# Fitting a nanobody to a helix-hairpin-helix protein

A glutamate projects from one of the target's helices into the nanobody, where two phenylalanines, a serine and an arginine gather around it. It belongs to a helix-hairpin-helix DNA-binding motif class 1 domain-containing protein from Thioalkalivibrio. All the structures here are predicted, and every effect on binding comes from a model's assessment of the interface, not from measurement.

Target sequence: MALGLSLGSPVTAGEQVPVNVNSAPLEELVTLSNVGEVTARAILEHREEHGDFESVQALTEVSGIGERTVEMNLDRIELE

Starting nanobody: QVQLQESGGGLVQAGGSLRLSCTTSGRTDDVFIDSWFRQAPGEEREFVGAISWSDGSTDYADSVKGRFTISRDNAKNTFYLQMNSLKTEDTAVYYCAALARVPSSSRRAERYWGQGTQVTVSS

Predicted structure:
């Protein structure tokens, strides 16, 4: 399951790879710092109701995502 | 670009209060989060708190909740960190930061830093 998730991309060491908030499934979204299952589901609901996030700023509009969460994950968040 | 300049640091006794200011200039219309970080000697820079431009909501690190308050004066392009009930553990260089949209990168955001101001809390 996790074994085939990444093709060995040269992601720097540490615990985390980039997470695309417009395409990532629930199990990837919950790897973001300060993002639990409830907040990750809110991200998915936003995608369903409003489409893709247009900017990093738009993430702060999701219930459970505040400024701290954006600041904590700035280097992992992808929208493209 | 966005430039930030801190002021208001200094020496204060434990239990005391201090207010830091951060004046922003340049492409300030692109800024959507203002924040404070700090770095104690030999430690990594850590998040202290942030304020959103959209609705004024705030977030704080657990270690400062209830003691520190961030506010903003849009007319002066300045935001503040009010530090109350200071502890010796709060001794650090405090940096203000701004998270701004990057025009050339469409959706991306970039964090800009001030130069830092020393806060020393003595017992």
């Amino acid at each position: 399951m996790a074994l085939g998730l990444s093709l060995g991309s040269p992601v720097t060491a540490g615990e985390q790879v980039p997470v695309n908030v417009n395409s990532a499934p629930l199990e990837e979204l919950v790897t973001l710092s300060n993002v639990g299952e409830v907040t990750a589901r809110a991200i998915l609901e936003h995608r369903e109701e409003h489409g893709d996030f247009e900017s990093v700023q738009a993430l702060t509009e999701v219930s459970g995502i505040g400024e701290r969460t954006v600041e904590m994950n700035l280097d992992r968040i992808e929208l493209e | 670009q966005v430039q930030l300049q801190e002021s208001g640091g200094g020496l204060v006794q434990a239990g005391g209060s201090l207010r830091l200011s951060c004046t922003t200039s340049g492409r300030t219309d692109d800024v959507f989060i203002d924040s404070w970080f700090r770095q104690a000697p030999g430690e990594e820079r850590e998040f202290v708190g942030a304020i959103s431009w959209s609705d004024g909501s705030t977030d704080y690190a657990d270690s400062v909740k209830g003691r520190f308050t961030i506010s903003r004066d849009n007319a002066k392009n300045t935001f503040y960190l009010q530090m109350n009930s200071l502890k010796t553990e709060d001794t650090a260089v405090y940096y203000c930061a701004a998270l701004a949209r990057v025009p050339s990168s469409s959706r991306r955001a970039e964090r800009y830093w001030g130069q830092g101001t020393q806060v020393t809390v003595s017992s």

Numbering is sequential along each chain, without an antibody scheme. That glutamate is the target's Glu71, flanked by Glu67, Arg68 and Leu74. Each round ranks a variant against the best design so far, and every replacement is in the binder.

## Round 1: His107

We begin in CDR3 with histidine in place of Arg107, which rests against target Glu54 and Leu79 and hydrogen-bonds to the Leu79 backbone. The replacement is predicted to impair binding, so arginine stays. No reliable pose emerges, but histidine may be too short to reach that backbone.

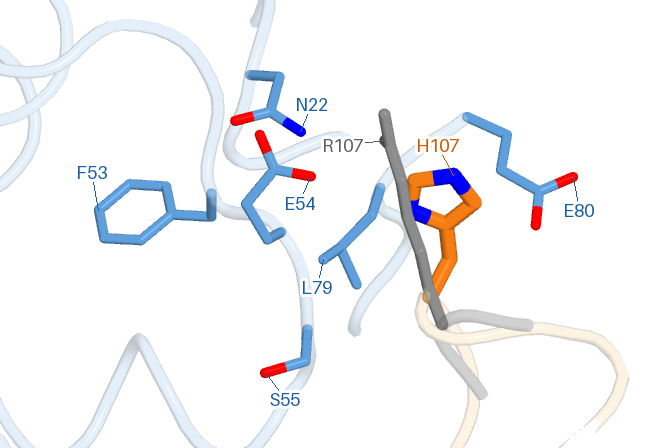
Histidine (orange) in place of Arg107 (gray), overlaid on the earlier pose, with target residues including Glu54 and Leu79 in blue. Each close-up shows one of several predicted models, with close polar atoms joined by dashes; some don't hold up in repeat predictions, and the text doesn't count them.

## Round 2: Met57, Asn99 and Leu108

This variant has methionine in place of Ser57, asparagine in place of Leu99 and leucine in place of Arg108. The originals respectively hydrogen-bond to target Glu67, lean on Leu74 and form a salt bridge with Glu80. It scores below the start. The model cannot place it confidently, and any of these replacements could be responsible.

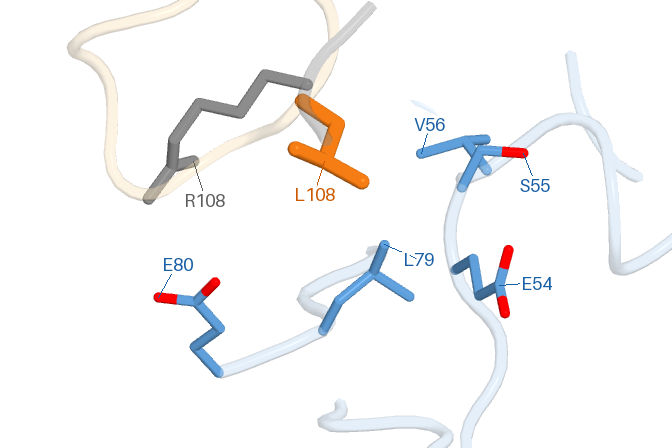
Leucine in place of Arg108, near target Val56 and Glu80.

## Round 3: Trp33, Asn58 and Leu109

Next come tryptophan in place of Ile33, asparagine in place of Thr58 and leucine in place of Ala109. Ile33 sits against target Glu67 and Val70, Thr58 grazes Glu67, and Ala109 meets Val56. The calculation disfavors the set. Crowding is plausible, though the pose is too uncertain to show it.

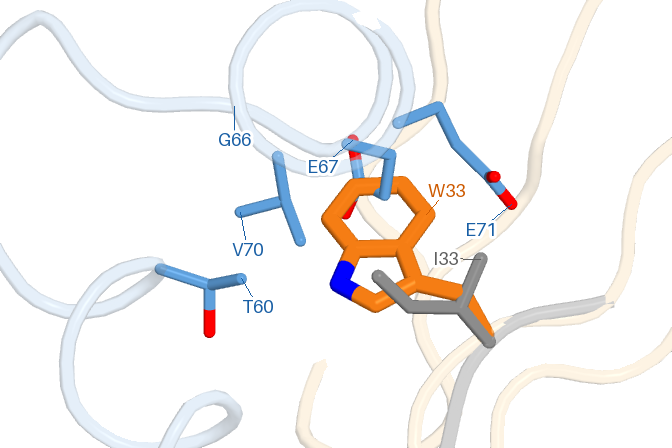
Tryptophan in place of Ile33, overlaid near target Glu67 and Val70.

## Round 4: Lys101, Tyr108 and Gln109

CDR3 takes lysine in place of Arg101, tyrosine in place of Arg108 and glutamine in place of Ala109, whose target partners are Gln57, Glu80 and Val56 respectively. By the model, this variant is less likely to bind, and the start remains ahead. There is no dependable structure to say why.

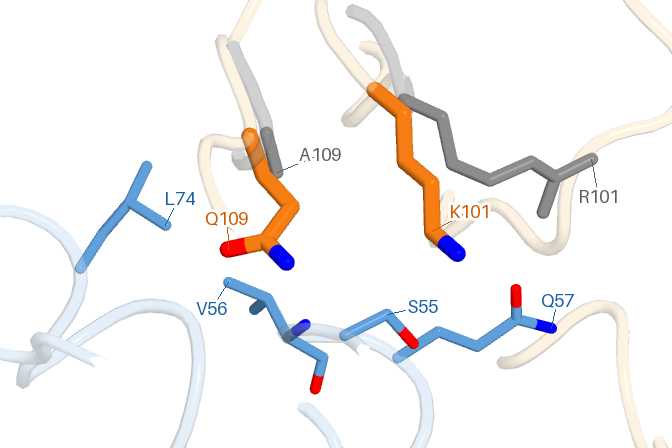
Glutamine in place of Ala109 and lysine in place of Arg101, overlaid near target Val56 and Gln57.

## Round 5: Leu101

Leucine in place of Arg101 changes a side chain that hydrogen-bonds to target Gln57. It is expected to enhance affinity and is carried forward.

The leucine only brushes Val56 and Gln57, but binder Ser106 now lies against target Ser55 and hydrogen-bonds to the backbones of Glu54 and Val56. The benefit therefore seems indirect, coming from how CDR3 settles.

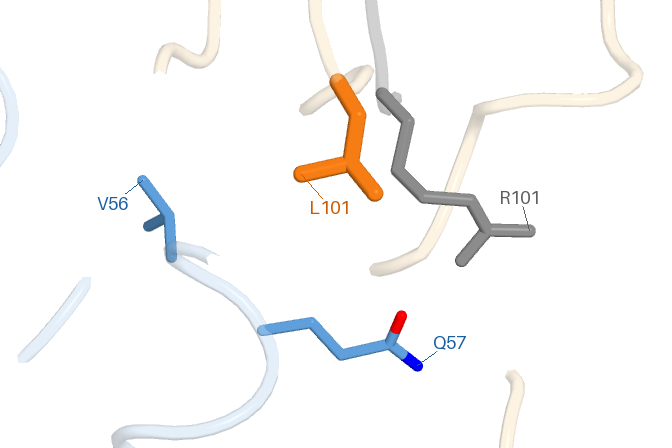
Leucine in place of Arg101, beside target Val56 and Gln57.

## Round 6: Tyr57, Met101 and Tyr108

Here we have tyrosine in place of Ser57, methionine in place of Leu101 and tyrosine in place of Arg108. Ser57 hydrogen-bonds to target Glu67, Leu101 skims Val56 and Gln57, and Arg108 now just grazes Val56. The combination scores far below the best design so far. Its pose is unresolved, so trouble fitting the bulky rings is only a guess.

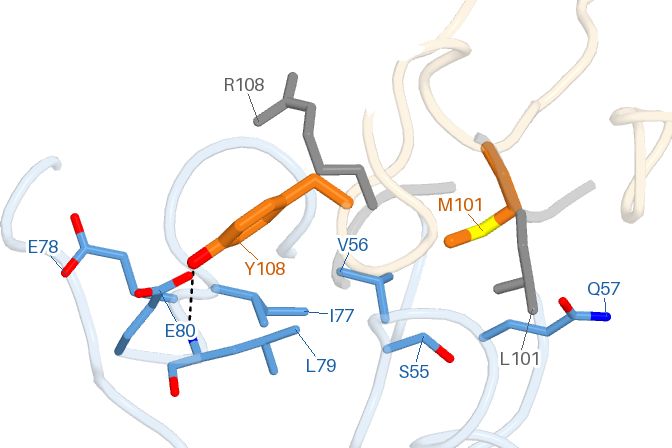
Tyrosine in place of Arg108 and methionine in place of Leu101, near target Val56, Gln57 and Leu79.

## Round 7: Tyr111

The single replacement is tyrosine in place of Arg111, which forms a salt bridge with target Glu71, hydrogen-bonds to its backbone and lies along Leu74. This is predicted to impair binding severely and is dropped. No convincing complex results, presumably because tyrosine supplies neither arginine's charge nor its spread of hydrogen-bond donors.

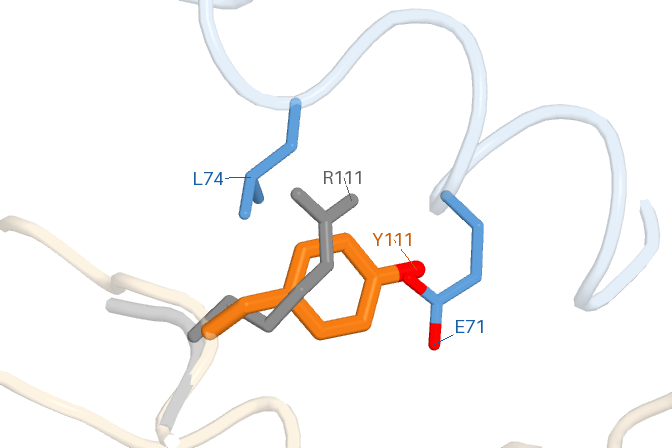
Tyrosine in place of Arg111, overlaid beside target Glu71 and Leu74.

## Round 8: Pro106

Now consider proline in place of Ser106, the residue touching target Ser55 and bonding to the Glu54 and Val56 backbones. The calculation strongly favors it, and it joins Leu101 in the best design so far.

Proline gives up the Glu54 bond but keeps the other contacts. Binder Leu101 closes onto target Ser55 and Val56, and Arg107 pairs with target Asp52. Proline restricts the backbone, so it may hold CDR3 in a shape that fits.

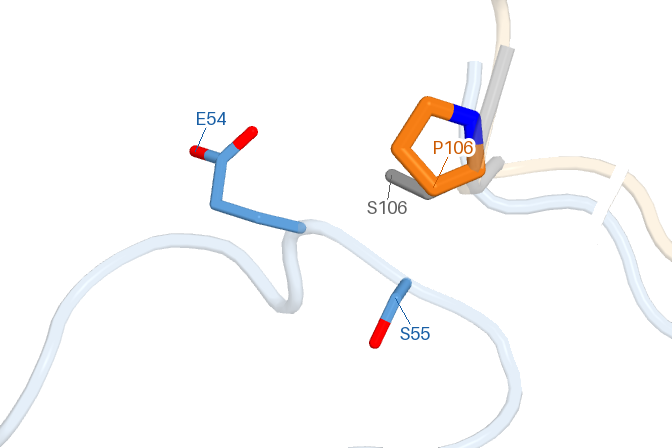
Proline in place of Ser106, beside target Glu54 and Ser55.

## Round 9: His33

In CDR1, histidine goes in place of Ile33, which currently touches target Glu67, Val70 and Glu71. By the model, the variant is much less likely to bind, and it is set aside.

Histidine trades Val70 for Arg68 without making a hydrogen bond. Despite gains elsewhere, binder Phe32, Phe47 and Ala50 lose their packing against target Val56, Glu71 and Glu67 respectively. A polar ring enclosed without a partner may be costly.

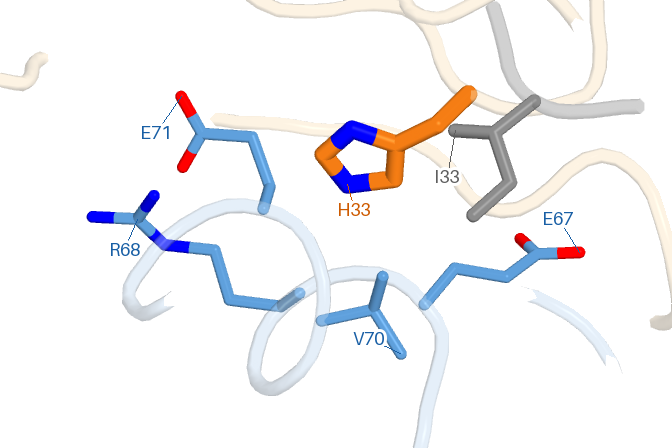
Histidine in place of Ile33, among target Glu67, Arg68, Val70 and Glu71.

## Round 10: Gly108

This round puts glycine in place of Arg108, which hardly reaches target Val56. Affinity is expected to fall sharply, so the best design so far is unchanged.

Glycine skims target Leu79, and binder Pro106 and Arg107 gain bonds to the Leu79 and Leu74 backbones. However, Leu101 loses its packing on target Ser55, Val56 and Gln57. A more flexible loop probably rearranges at the leucine's expense.

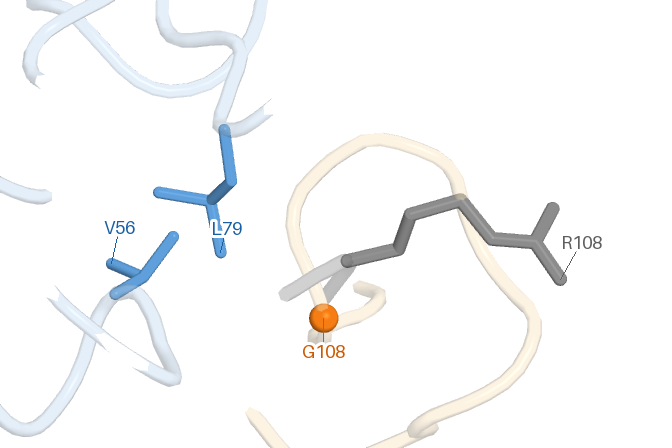
Glycine in place of Arg108, near target Val56 and Leu79.

## Round 11: Lys54

CDR2 receives lysine in place of Ser54, a residue in faint contact with target Gln57. Predicted binding is essentially unchanged, and serine is kept. The lysine does form a salt bridge with target Glu61, but such peripheral pairs may barely repay the cost of shedding water.

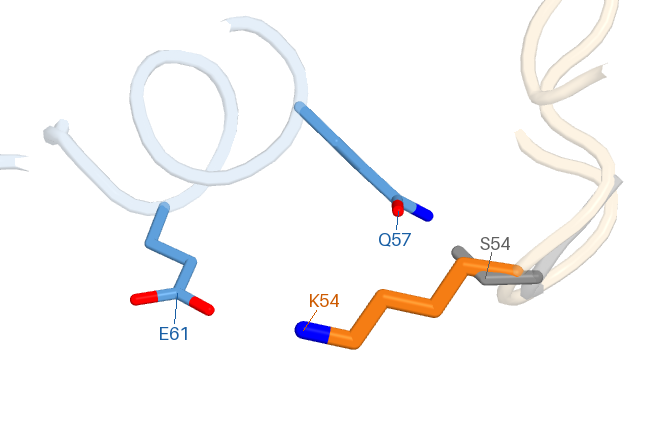
Lysine in place of Ser54, near target Gln57 and Glu61.

## Round 12: His33, Arg101 and Gly108

This variant combines histidine in place of Ile33, arginine in place of Leu101 and glycine in place of Arg108. On the target, Ile33 covers Glu67, Val70 and Glu71, Leu101 covers Ser55 through Gln57, and Arg108 brushes Val56. It scores above the best design so far, and all three replacements carry forward.

His33 now hydrogen-bonds to target Gln57 and Glu71, while binder Ser35 releases Glu71. Arg101 scarcely meets target Glu54, and Gly108 has no lasting contact. Each residue was disfavored in an earlier single comparison, so they appear to cooperate: perhaps histidine finds its partners once CDR3 can rearrange without depending on Leu101.

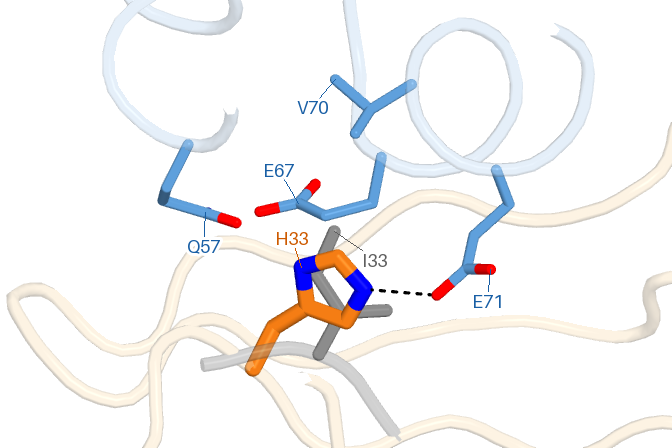
Histidine in place of Ile33, among target Gln57, Glu67, Val70 and Glu71.

## Round 13: Lys99

Lysine in place of Leu99 alters a side chain nestled against target Leu74. The calculation heavily disfavors it, and leucine stays. There is no trustworthy pose, but a charge probably suits this hydrophobic spot poorly, however acidic the surroundings.

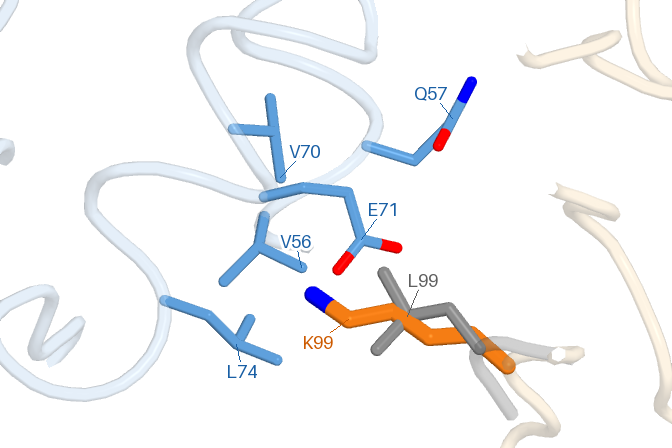
Lysine in place of Leu99, overlaid near target Glu71 and Leu74.

## Round 14: Phe101

Next is phenylalanine in place of Arg101, which only grazes target Glu54. It is expected to reduce affinity greatly and is not kept. The pose is uncertain, and so faint a contact cannot explain the drop. Since leucine served earlier, the ring's shape or the altered loop may matter more than hydrophobicity.

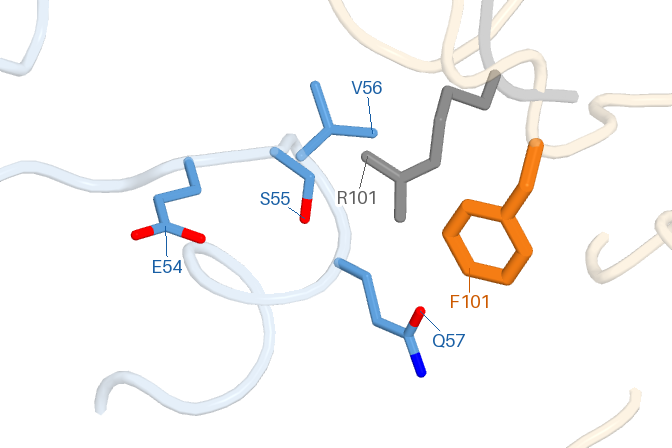
Phenylalanine in place of Arg101, near target Glu54 through Gln57.

## Round 15: Lys101

At the same spot beside target Glu54, lysine goes in place of Arg101. The two score about level, and arginine remains. Lysine holds no steady contact, and binder Arg107 slips off target Val56. In this background, a flexible, positive side chain seems sufficient.

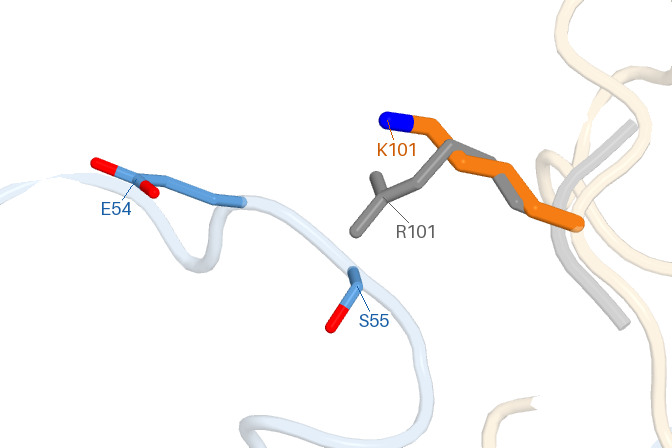
Lysine in place of Arg101, near target Glu54 and Ser55.

## Round 16: Val33

Here valine stands in place of His33, which hydrogen-bonds to target Gln57 and Glu71 and also touches Glu67. The variant scores far lower, so histidine is retained.

The pose shifts. Valine lies against Glu67 and Glu71 and binder Ser35 regains its Glu71 bond, but Phe47 leaves target Glu67 and Arg68. Histidine's hydrogen bonds likely help position this version of the binder.

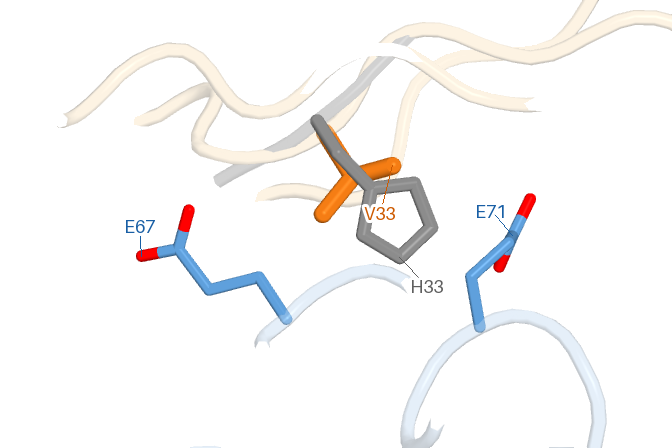
Valine in place of His33, with the earlier binder overlaid, beside target Glu67 and Glu71.

## Round 17: Tyr33, Gly107 and Ser111

The replacements are tyrosine in place of His33, glycine in place of Arg107 and serine in place of Arg111. His33 bridges target Gln57 and Glu71, Arg107 engages Val56 and Leu74, and Arg111 holds Glu71 and Leu74. The set is predicted to impair binding greatly and is discarded. No clear pose forms; losing Arg111 could suffice, judging by round 7, but it is not isolated here.

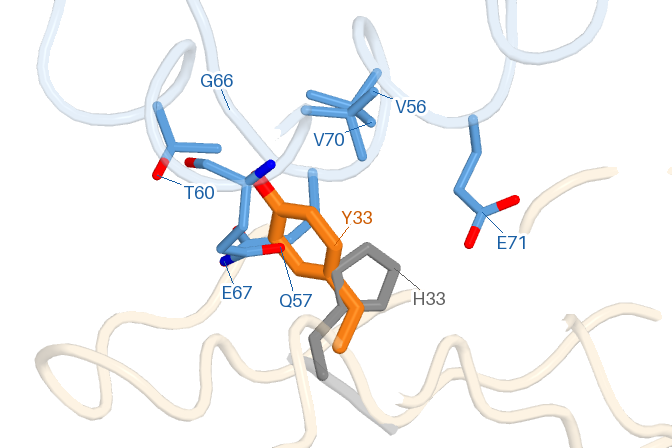
Tyrosine in place of His33, overlaid near target Gln57, Glu67 and Glu71.

## Round 18: Lys33, Lys106 and Val107

This variant carries lysine in place of both His33 and Pro106, with valine in place of Arg107. His33 and Arg107 have the partners just described, while Pro106 now rests on target Glu78 and shares a backbone hydrogen bond with Leu79. The model finds it far less likely to bind and cannot settle its position, so it is dropped. Lysine's attraction to an acidic surface apparently cannot substitute for specific fit.

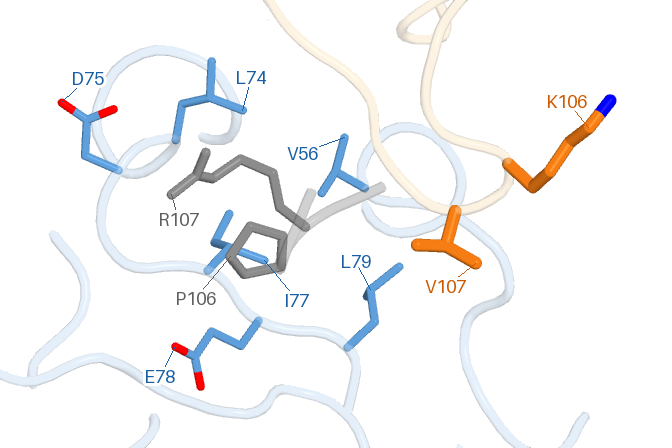
Valine in place of Arg107 and lysine in place of Pro106, overlaid near target Leu74, Glu78 and Leu79.

## Round 19: Asn57, Leu59 and His106

Here we have asparagine in place of Ser57, leucine in place of Asp59 and histidine in place of Pro106. Ser57 brushes target Glu67, and Pro106 meets Glu78 and Leu79. Asp59 touches target Gly66 and hydrogen-bonds to the Glu67 and Arg68 backbones, close to Glu67's like charge. The calculation strongly disfavors the combination.

The binder docks differently, with Leu59 against target Leu26, Glu27, Val30 and Glu37, His106 skimming Asp75, and Asn57 unengaged. Losing backbone hydrogen bonds may outweigh any relief of repulsion, though no single replacement can be blamed.

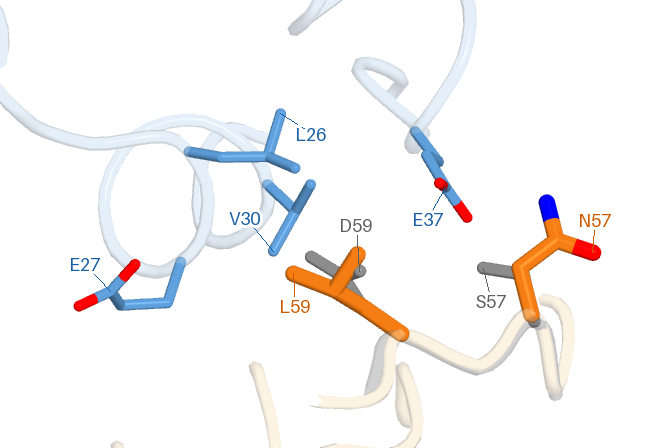
Leucine in place of Asp59 and asparagine in place of Ser57, with the earlier binder overlaid, near target Leu26, Glu27, Val30 and Glu37.

## What this target wants from a binder

The best design overall comes from round 12. It differs from the start by His33, Pro106 and Gly108, scores far above it, and has a confidently predicted interface.

Final nanobody: QVQLQESGGGLVQAGGSLRLSCTTSGRTDDVFHDSWFRQAPGEEREFVGAISWSDGSTDYADSVKGRFTISRDNAKNTFYLQMNSLKTEDTAVYYCAALARVPSSPRGAERYWGQGTQVTVSS

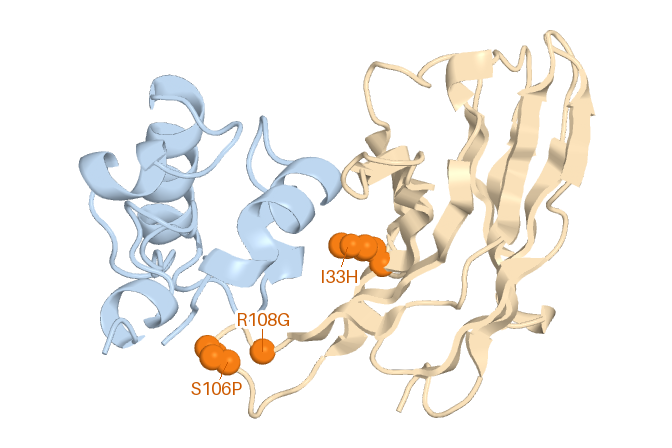
The final complex, with the target pale blue, the binder pale orange and side chains that differ from the start as orange spheres.

The predictions favor a binder that surrounds target Glu71, with Phe37 and Phe47 packing against it and Arg111 supplying charge and a backbone hydrogen bond. Target Leu74 is best met by hydrophobic Leu99 and the long side chains of Arg107 and Arg111. Binder Asp59 holds the backbone of target Glu67 and Arg68, although it is never varied alone.

In CDR3, the calculation prefers proline at 106. It favors a hydrogen-bonding histidine at 33 and glycine at 108 as a package with arginine at 101, where lysine does about as well. It argues against a charge at 99, against histidine at 107 or tyrosine at 111, and against phenylalanine at 101 in the final loop. An extra peripheral salt bridge brings no predicted gain, and positions 33, 101 and 108 are best judged together.